Designing a minibinder for a Flavobacterium DKNYY domain-containing protein

Target sequence: MQFDLKDSIKLTHIKNQFYRSETGHLYEKTIAAKEIKNKLTDFTYFNGSLFQQIDPITFRPLDGWYAKDQNYVYFYRPTSGGMQLSKINNADPKTFKLLSGHYRYAKDKNYFYDESEVISGFTPSKTNLKLDRKKRVSEMSCDTKKFKFEVVD

Starting binder: MKVYRSDVEELIKEFSAEKFEEPDNTPYEFETKKYQFTIVFSKYSNGAVLNIEDLKTGELSVWPVQ

A model of the two together, with the target as the first chain:
């Protein structure tokens, strides 16, 4: 039996590398390398196997290296060998947001995050944020503790 | 596109027999003159998908594995 394009999985782009099928299943567009005649050549493919635990109906990528669904927040970092999408334990998807001017720093109602890890000693309700002249969060302070964010120009 | 499921079934059998211990999300690829085939197997998924790329146009389509 021949492949008929009408029977292919139809994919709609969400954001970045993420796509959704008509049945709601999630896919990641990925780049890998292969060797042809002693030369490395890139090829592209869709991978749907990483999203088994994600709620595909409510899933959405955020700005930066984060995504969420109604139950969980996820951290992912773009890599040349594929995607590492991991659940951030105890993150609150309802209040989770990226810190202004960043791609790898975020907060929710309970914590601040450096990539997927909680930044210890800073409670959002008691922490003051300092912005630079470009409106990027440059520093936070809580009681006697300070944290300086890496800002990339 | 003139690709038959029998052409792909032998590829799937060969990789499935070898690959139950492979790392998750390892792509398995096969190229003909006109098409690239890529299959991703995962022990955390109920199924693989087949990718077919037309090497002339770059068009990439996704198919269920049966």
């Amino acid at each position: 039996m021949q492949f008929d394009l009408k029977d292919s999985i139809k994919l709609t782009h969400i954001k970045n590398q993420f796509y959704r099928s008509e049945t709601g299943h999630l896919y990641e567009k990925t780049i890998a390398a292969k060797e042809i005649k002693n030369k490395l050549t890139d090829f592209t493919y869709f991978n749907g196997s990483l999203f088994q635990q994600i709620d595909p109906i409510t899933f959405r990528p955020l700005d930066g290296w984060y995504a969420k669904d109604q139950n969980y927040v996820y951290f992912y970092r773009p890599t040349s060998g594929g995607m590492q999408l991991s659940k951030i334990n105890n993150a609150d998807p309802k209040t989770f947001k990226l810190l202004s001017g960043h791609y790898r720093y975020a907060k929710d109602k309970n914590y601040f995050y450096d990539e997927s890890e909680v930044i210890s000693g800073f409670t959002p309700s008691k922490t003051n944020l300092k912005l630079d002249r470009k409106k990027r969060v440059s520093e936070m302070s809580c009681d006697t503790k300070k944290f300086k964010f890496e800002v990339v120009d | 596109m003139k690709v038959y499921r029998s052409d792909v079934e032998e590829l799937i059998k060969e990789f499935s027999a070898e690959k139950f211990e492979e790392p998750d999300n390892t792509p398995y690829e096969f190229e003909t003159k006109k098409y690239q085939f890529t299959i991703v197997f995962s022990k955390y998924s109920n199924g693989a998908v087949l990718n077919i790329e037309d090497l002339k146009t770059g068009e990439l389509s996704v198919w269920p594995v049966q």

All structures and binding effects here are computed rather than measured, and may be mistaken.

Trial 1. Binder loop residues Asp24 and Gly47 make no steady target contact, while strand residue Ser61 grazes target Leu5 and Ser8. How should D24N/G47E/S61Y rank against the starting design?

Result: Far below it in predicted binding. No reliable placement on the target emerges, so the cause is unclear. The starting binder remains the working design.

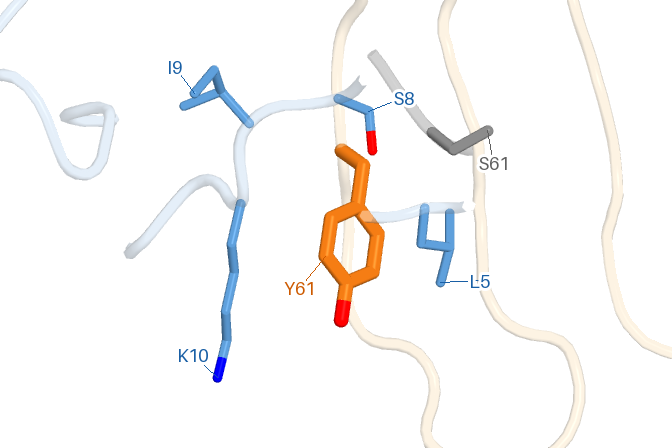
S61Y near target Leu5, Ser8, Ile9 and Lys10, with the old side chain gray, the new one orange and target residues blue. Dashes in these pictures mark polar contacts in a single prediction; some don't hold up in repeat predictions, and the text doesn't count them.

Trial 2. On the binder's strands, Glu29 rests against target Lys34 and Phe43, Leu60 meets target Thr44 and Phe46, and Glu53 has no steady partner. How does E29Q/E53D/L60N rate as a change?

Result: Harmful, by prediction. Gln29 hydrogen-bonds to Lys34 and keeps Phe43, but Asn60 only skims Phe46. A polar amide probably covers that ring less well than leucine, though its effect is not isolated.

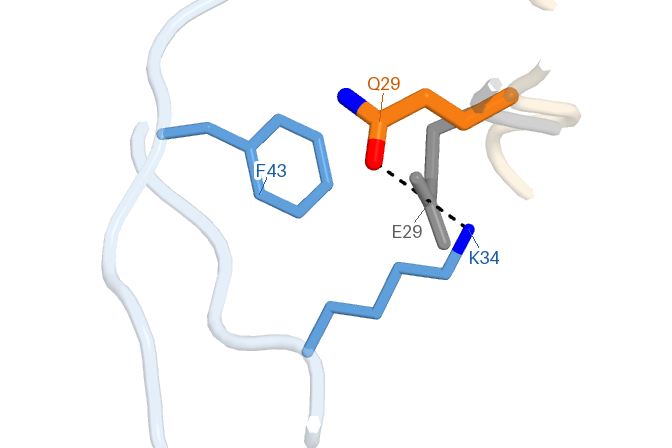
E29Q beside target Lys34 and Phe43.

Trial 3. Binder Met1 touches target Phe3 and Leu5, and its backbone hydrogen-bonds to target Gln2, which binder Lys2 grazes. The backbone of binder loop residue Tyr44 bonds to target Gln52. Is M1L/K2A/Y44F predicted to bind less well than the working design?

Result: No, comparable binding is predicted. Leu1 and Phe44 make only faint contact, while Ala2 settles against Gln2. The lost hydrogen bonds seem dispensable or offset. The changes are not kept.

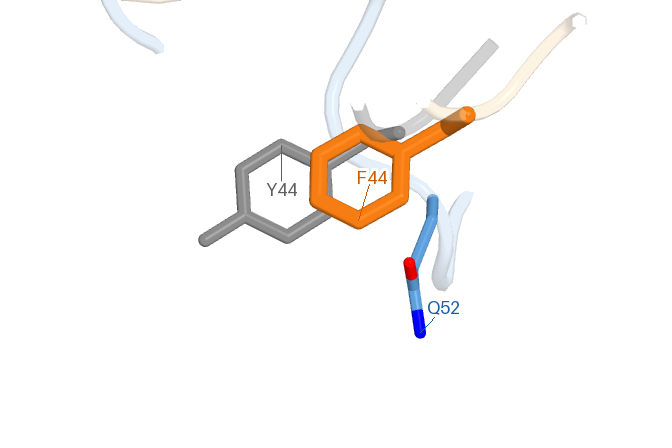
Y44F beside target Gln52.

Trial 4. Binder Asn51, in the fourth strand, lies against target Tyr45 and hydrogen-bonds to the backbone of target Phe46. Where should N51M rank against the working design?

Result: Far below it, with no dependable bound arrangement predicted. Methionine is longer and lacks asparagine's amide, so it probably leaves the target backbone without its partner.

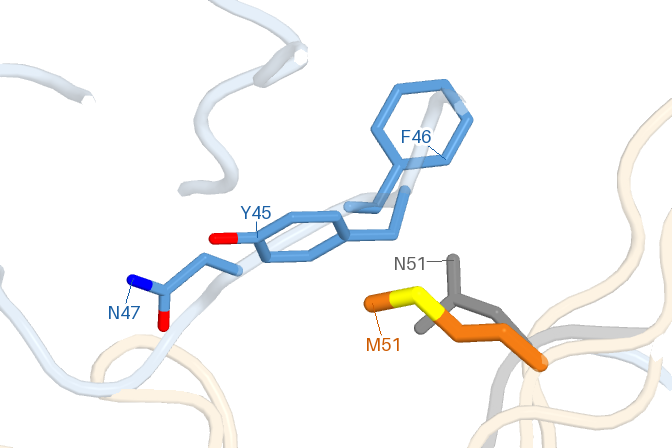
N51M laid onto the earlier design's pose, near target Tyr45, Phe46 and Asn47.

Trial 5. Binder Pro27, in the second strand, sits against target Phe43 and Tyr45. How does P27L rate?

Result: Beneficial, most likely, and it joins the working design. Leu27 touches the same rings, while binder Leu11, Phe20 and Glu22 gain contacts with target Phe3, Lys34 and Tyr45, respectively. Some contacts at the binder's N-terminus fade. Leucine plausibly covers the aromatic patch more fully and suits a strand better than proline.

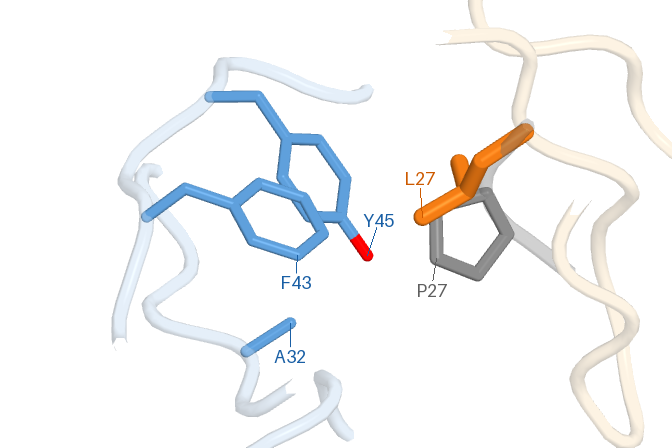
P27L among target Ala32, Phe43 and Tyr45.

Trial 6. Binder Pro23 lies in a loop without steady target contact. Is P23R expected to weaken binding?

Result: Yes, it is predicted to bind less well. Arg23 finds no partner either. Elsewhere, binder Met1 and Leu11 leave target Phe3, and target Lys34 trades binder Phe20 for polar contacts. The cost may be indirect, since contacts at position 23 do not explain it.

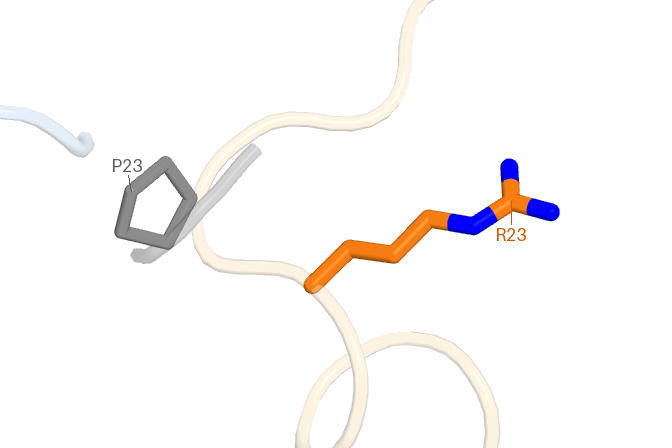
P23R with the old binder laid onto the new pose and no target residue close enough to draw.

Trial 7. Binder helix residue Asp7 has no steady contact, Leu27 covers target Phe43 and Tyr45, and Glu53 brushes target Thr44. How should D7S/L27P/E53D rank?

Result: Below the working design in predicted binding. Pro27 still meets both rings, but the binder shifts and loses the contacts that Leu11, Phe20 and Glu22 gained in trial 5. Ser7 and Asp53 have no steady partners. The reversal fits a preference for leucine at 27, though the other changes may contribute.

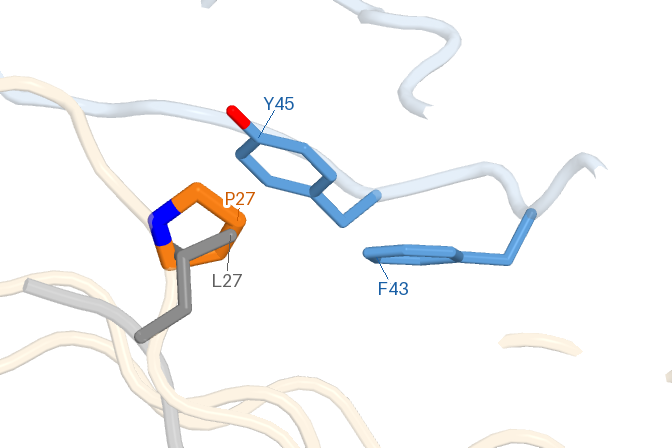
L27P beside target Phe43 and Tyr45.

Trial 8. In the binder's fifth strand, Leu60 meets target Thr44 and Phe46. Binder Val62 pairs backbones with target Ile9 and touches Leu11 and Phe46. Binder Trp63 contacts target Phe3, Leu5, Asp7 and Ser8, hydrogen-bonding to the Asp7 backbone. How does L60V/V62M/W63Y rate?

Result: Neutral, most likely, and not kept. The binder shifts, yet Val60 retains its partners and Met62 keeps the backbone pairing while also reaching target Tyr27. Tyr63 loses Leu5 and the hydrogen bond. This strand seems to tolerate similar side chains, though gains and losses may cancel.

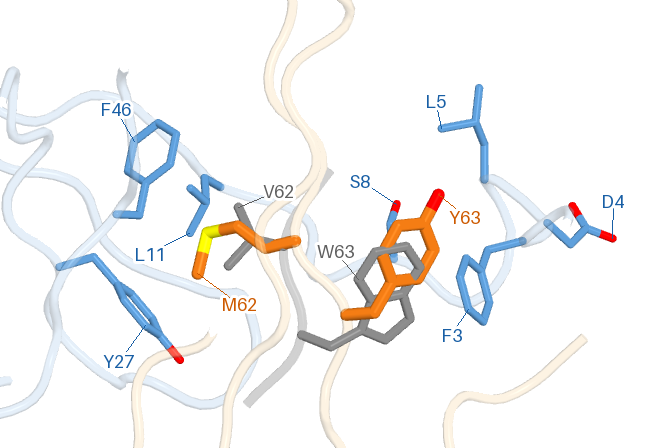
V62M and W63Y near target Phe3, Leu5, Ser8, Leu11, Tyr27 and Phe46.

Trial 9. Binder loop residue Ser45 rests against target Gln52. Would S45T be expected to bind less well?

Result: No, similar binding is predicted, and serine stays. Thr45 lightly touches target Ser49, Leu50 and Gln52. Its extra methyl group apparently finds no pocket to fill.

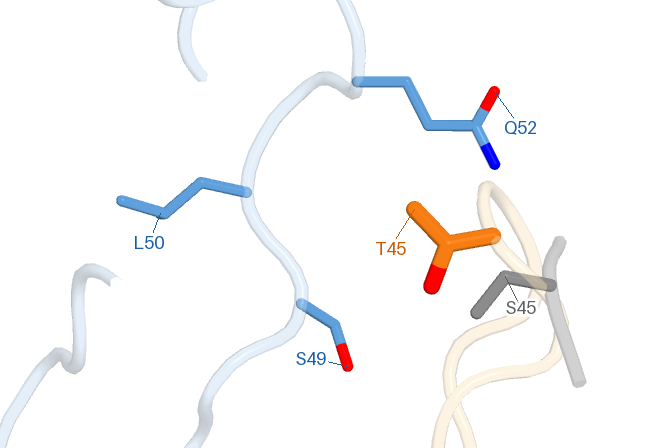
S45T near target Ser49, Leu50 and Gln52.

Trial 10. Binder Asp24 touches target Gln84, and binder Glu29 meets target Phe43 and forms a salt bridge with Lys34. Binder Asn51 lies against target Tyr45 and Phe46, bonding to the latter's backbone. Where should D24V/E29L/N51I rank?

Result: Far below the working design, with no trustworthy complex predicted. Each change replaces a polar group with hydrocarbon. Losing Asn51 is the leading suspect, because replacing it alone had a similar effect in trial 4.

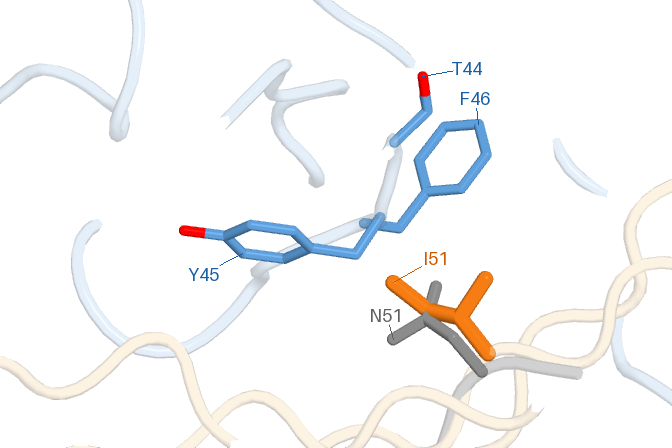
N51I laid onto the earlier design's pose, near target Thr44, Tyr45 and Phe46.

Trial 11. Binder Gln36, in the third strand, grazes target Lys34. How does Q36F rate?

Result: Neutral, by prediction, so it is left out. Phe36 settles against target Lys34 and Phe43, but binder Phe20 loses Lys34. One ring may simply take over from another.

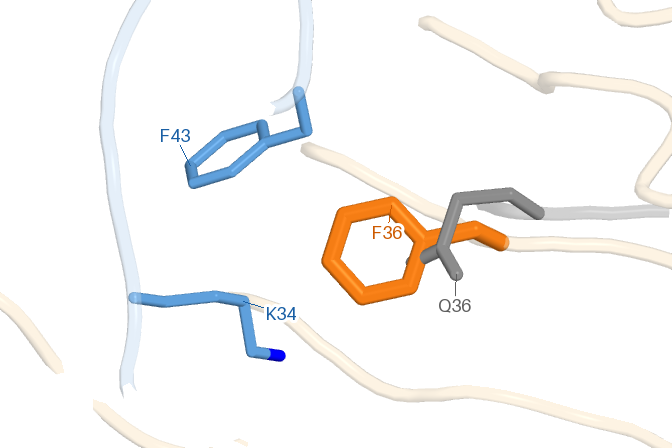
Q36F beside target Lys34 and Phe43.

Trial 12. Binder Glu29 touches target Phe43 and forms a salt bridge with target Lys34. Would one expect E29K to bind less well?

Result: No, comparable binding is expected, and glutamate stays. Lys29 loses the bridge but still lies against Phe43. Exposed salt bridges often add little because water competes for the charges, so the long side chain's contact with the ring may matter more.

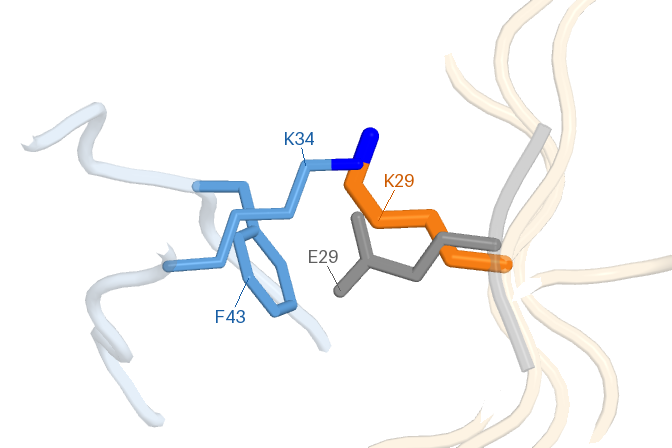
E29K beside target Lys34 and Phe43.

Trial 13. In the binder's loops, Met1 touches target Phe3 and Asp7, Glu22 hydrogen-bonds to target Tyr45 and meets Gly81, and Tyr44 now has no steady contact. How should M1Q/E22L/Y44H rank?

Result: Above the working design in predicted binding, and all three are carried forward. Gln1 keeps Asp7, Leu22 only brushes Tyr45, and the His44 backbone bonds to target Gln52. Binder Phe20 and Gln36 gain target Phe43, and binder Glu31 bridges to target Lys34. Better coverage of this patch may explain the gain, but no single change can be credited.

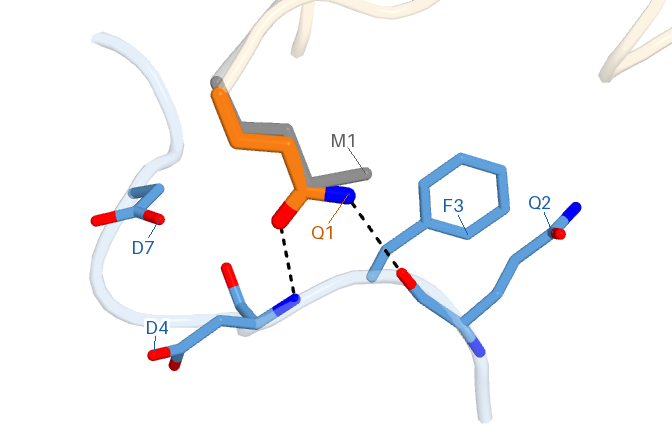
M1Q near target Gln2, Phe3, Asp4 and Asp7.

Trial 14. Along the binder's second strand, Asn25 skims target Asn47 and Ser49, Leu27 covers target Phe43 and Tyr45, and Glu31 forms a salt bridge with target Lys34. How does N25T/L27D/E31S rate?

Result: Harmful, most likely. Thr25 keeps the same light contacts, but Asp27 only grazes Tyr45, Ser31 loses the bridge, and binder Phe20 leaves Lys34 and Phe43. A short, charged side chain probably suits the aromatic patch poorly, although the lost bridge could also count.

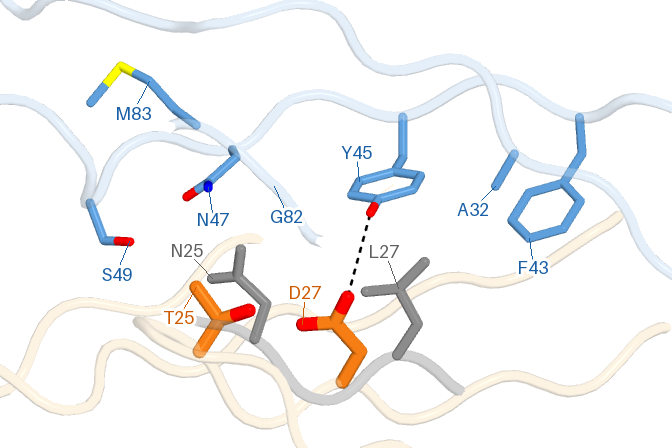
L27D and N25T near target Phe43, Tyr45, Asn47 and Ser49.

Trial 15. Binder Asn25 skims target Asn47 and Ser49, and binder Gln36 rests on target Phe43. Binder Asn51 meets target Tyr45 and bonds to the Phe46 backbone. Is N25S/Q36Y/N51Y predicted to bind less well than the working design?

Result: Yes, it is predicted to bind far less well, and no convincing placement is found. A ring at 36 was tolerated in trial 11, so suspicion again falls on position 51, where bulky tyrosine is unlikely to reproduce asparagine's hydrogen bond.

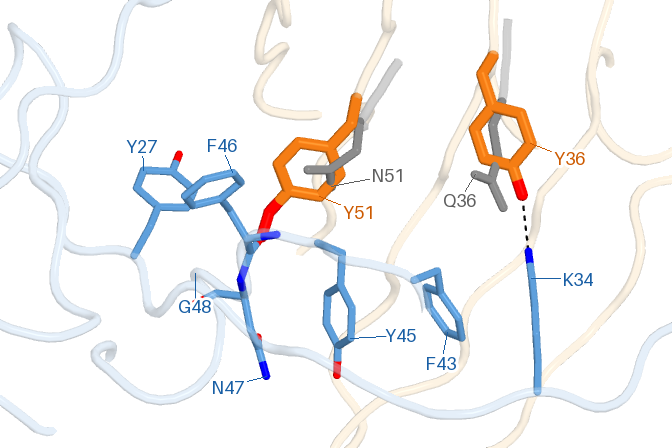
N51Y and Q36Y near target Lys34, Phe43, Tyr45 and Phe46.

Trial 16. Binder loop residues Pro23 and Asp24 have no steady contacts, and Gly47 grazes target Ser49. Where should P23R/D24N/G47E rank?

Result: Above the working design in predicted binding, and all three are kept. Arg23 hydrogen-bonds to target Thr79 and the Gly82 backbone and lies against Gln84. Asn24 meets target Leu50, Glu47 meets target Gln52, and binder Asn25 bonds to target Ser49. The loops appear to widen the interface. Each change appeared earlier in a variant predicted to be weaker, so their value probably depends on the surrounding sequence.

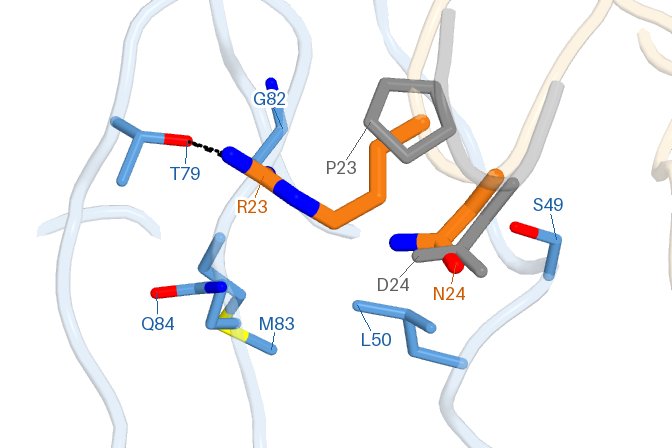
D24N and P23R near target Leu50, Thr79, Gly82 and Gln84.

Trial 17. Binder Ser45 touches target Gln52, Leu60 meets target Thr44 and Phe46, and Ser61 brushes target Leu5 and Ser8. How does S45T/L60M/S61Y rate?

Result: Harmful, by prediction. Thr45 keeps Gln52 and Tyr61 rests on Leu5 and Ser8, but Met60 loses Thr44, and several contacts gained in trial 16 disappear. S61Y also featured in trial 1, so its bulk may disturb the fit, though it is never tested alone.

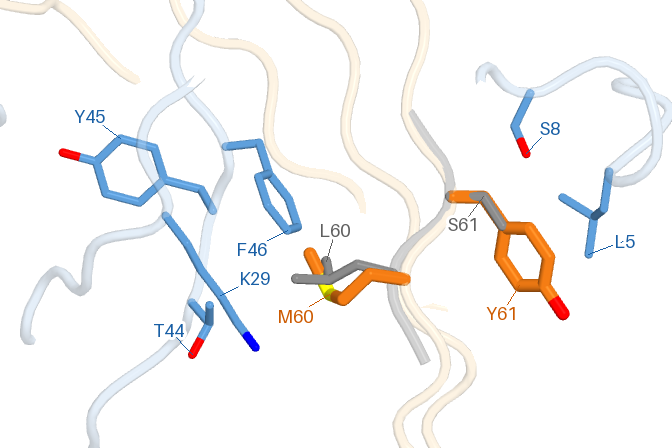
L60M and S61Y near target Leu5, Ser8, Thr44 and Phe46.

Trial 18. Binder Arg23 engages target Thr79, Gly82 and Gln84, binder Glu29 meets target Lys34 and Phe43, and binder Glu47 touches target Gln52. Would one expect R23E/E29S/E47N to bind less well?

Result: Yes, its predicted binding is weaker. Glu23 only brushes Gln84, and Ser29 hydrogen-bonds to Lys34 but leaves Phe43. Asn47 bonds to the backbone of target Gly48 and Ser49. These new bonds apparently cannot make up for the lost contacts, including those of arginine's hydrogen-bond donors.

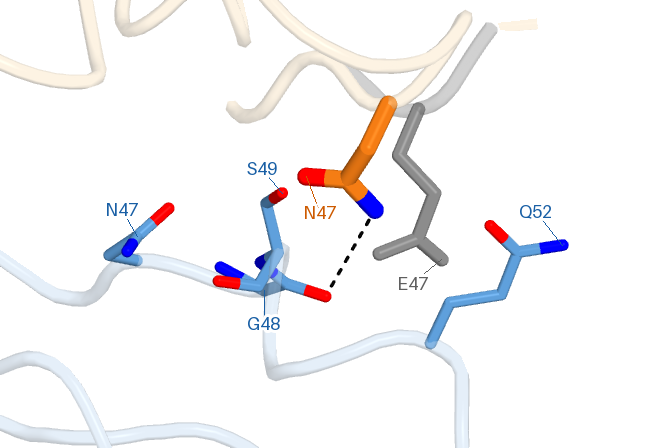
E47N near target Asn47, Gly48, Ser49 and Gln52.

The best design overall comes from trial 16. It carries M1Q/E22L/P23R/D24N/P27L/Y44H/G47E and is predicted to bind far better than the starting binder, with a confidently modelled interface.

Final binder: QKVYRSDVEELIKEFSAEKFELRNNTLYEFETKKYQFTIVFSKHSNEAVLNIEDLKTGELSVWPVQ

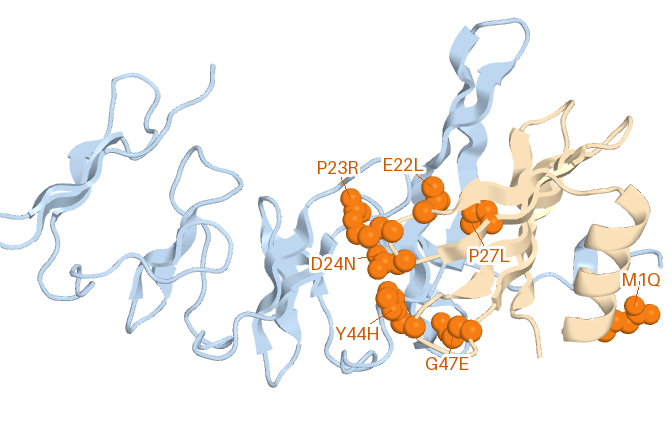
The final complex, with the target pale blue, the binder pale orange and side chains that differ from the start as orange spheres.

The predictions favor a binder that covers the target's aromatic side chains while satisfying its nearby backbone. Binder Asn51 should keep its amide against the target Phe46 backbone, and Leu27 should cover target Phe43 and Tyr45, supported by Phe20, Thr38 and Val40. Nonpolar side chains at binder positions 60 and 62 suit target Phe46, with the backbone of 62 paired to target Ile9. An aromatic residue at 63 and the binder's Leu11, Phe37, Leu50 and Ile52 gather around target Phe3.

At the edges, the predictions favor Arg23 together with Asn24 and Glu47, in a binder already carrying Gln1, Leu22 and His44. Position 29 seems to need length more than a particular charge. The predictions argue against nonpolar or bulky replacements for Asn51 and, less firmly, against proline or aspartate at 27, asparagine at 60 and tyrosine at 61.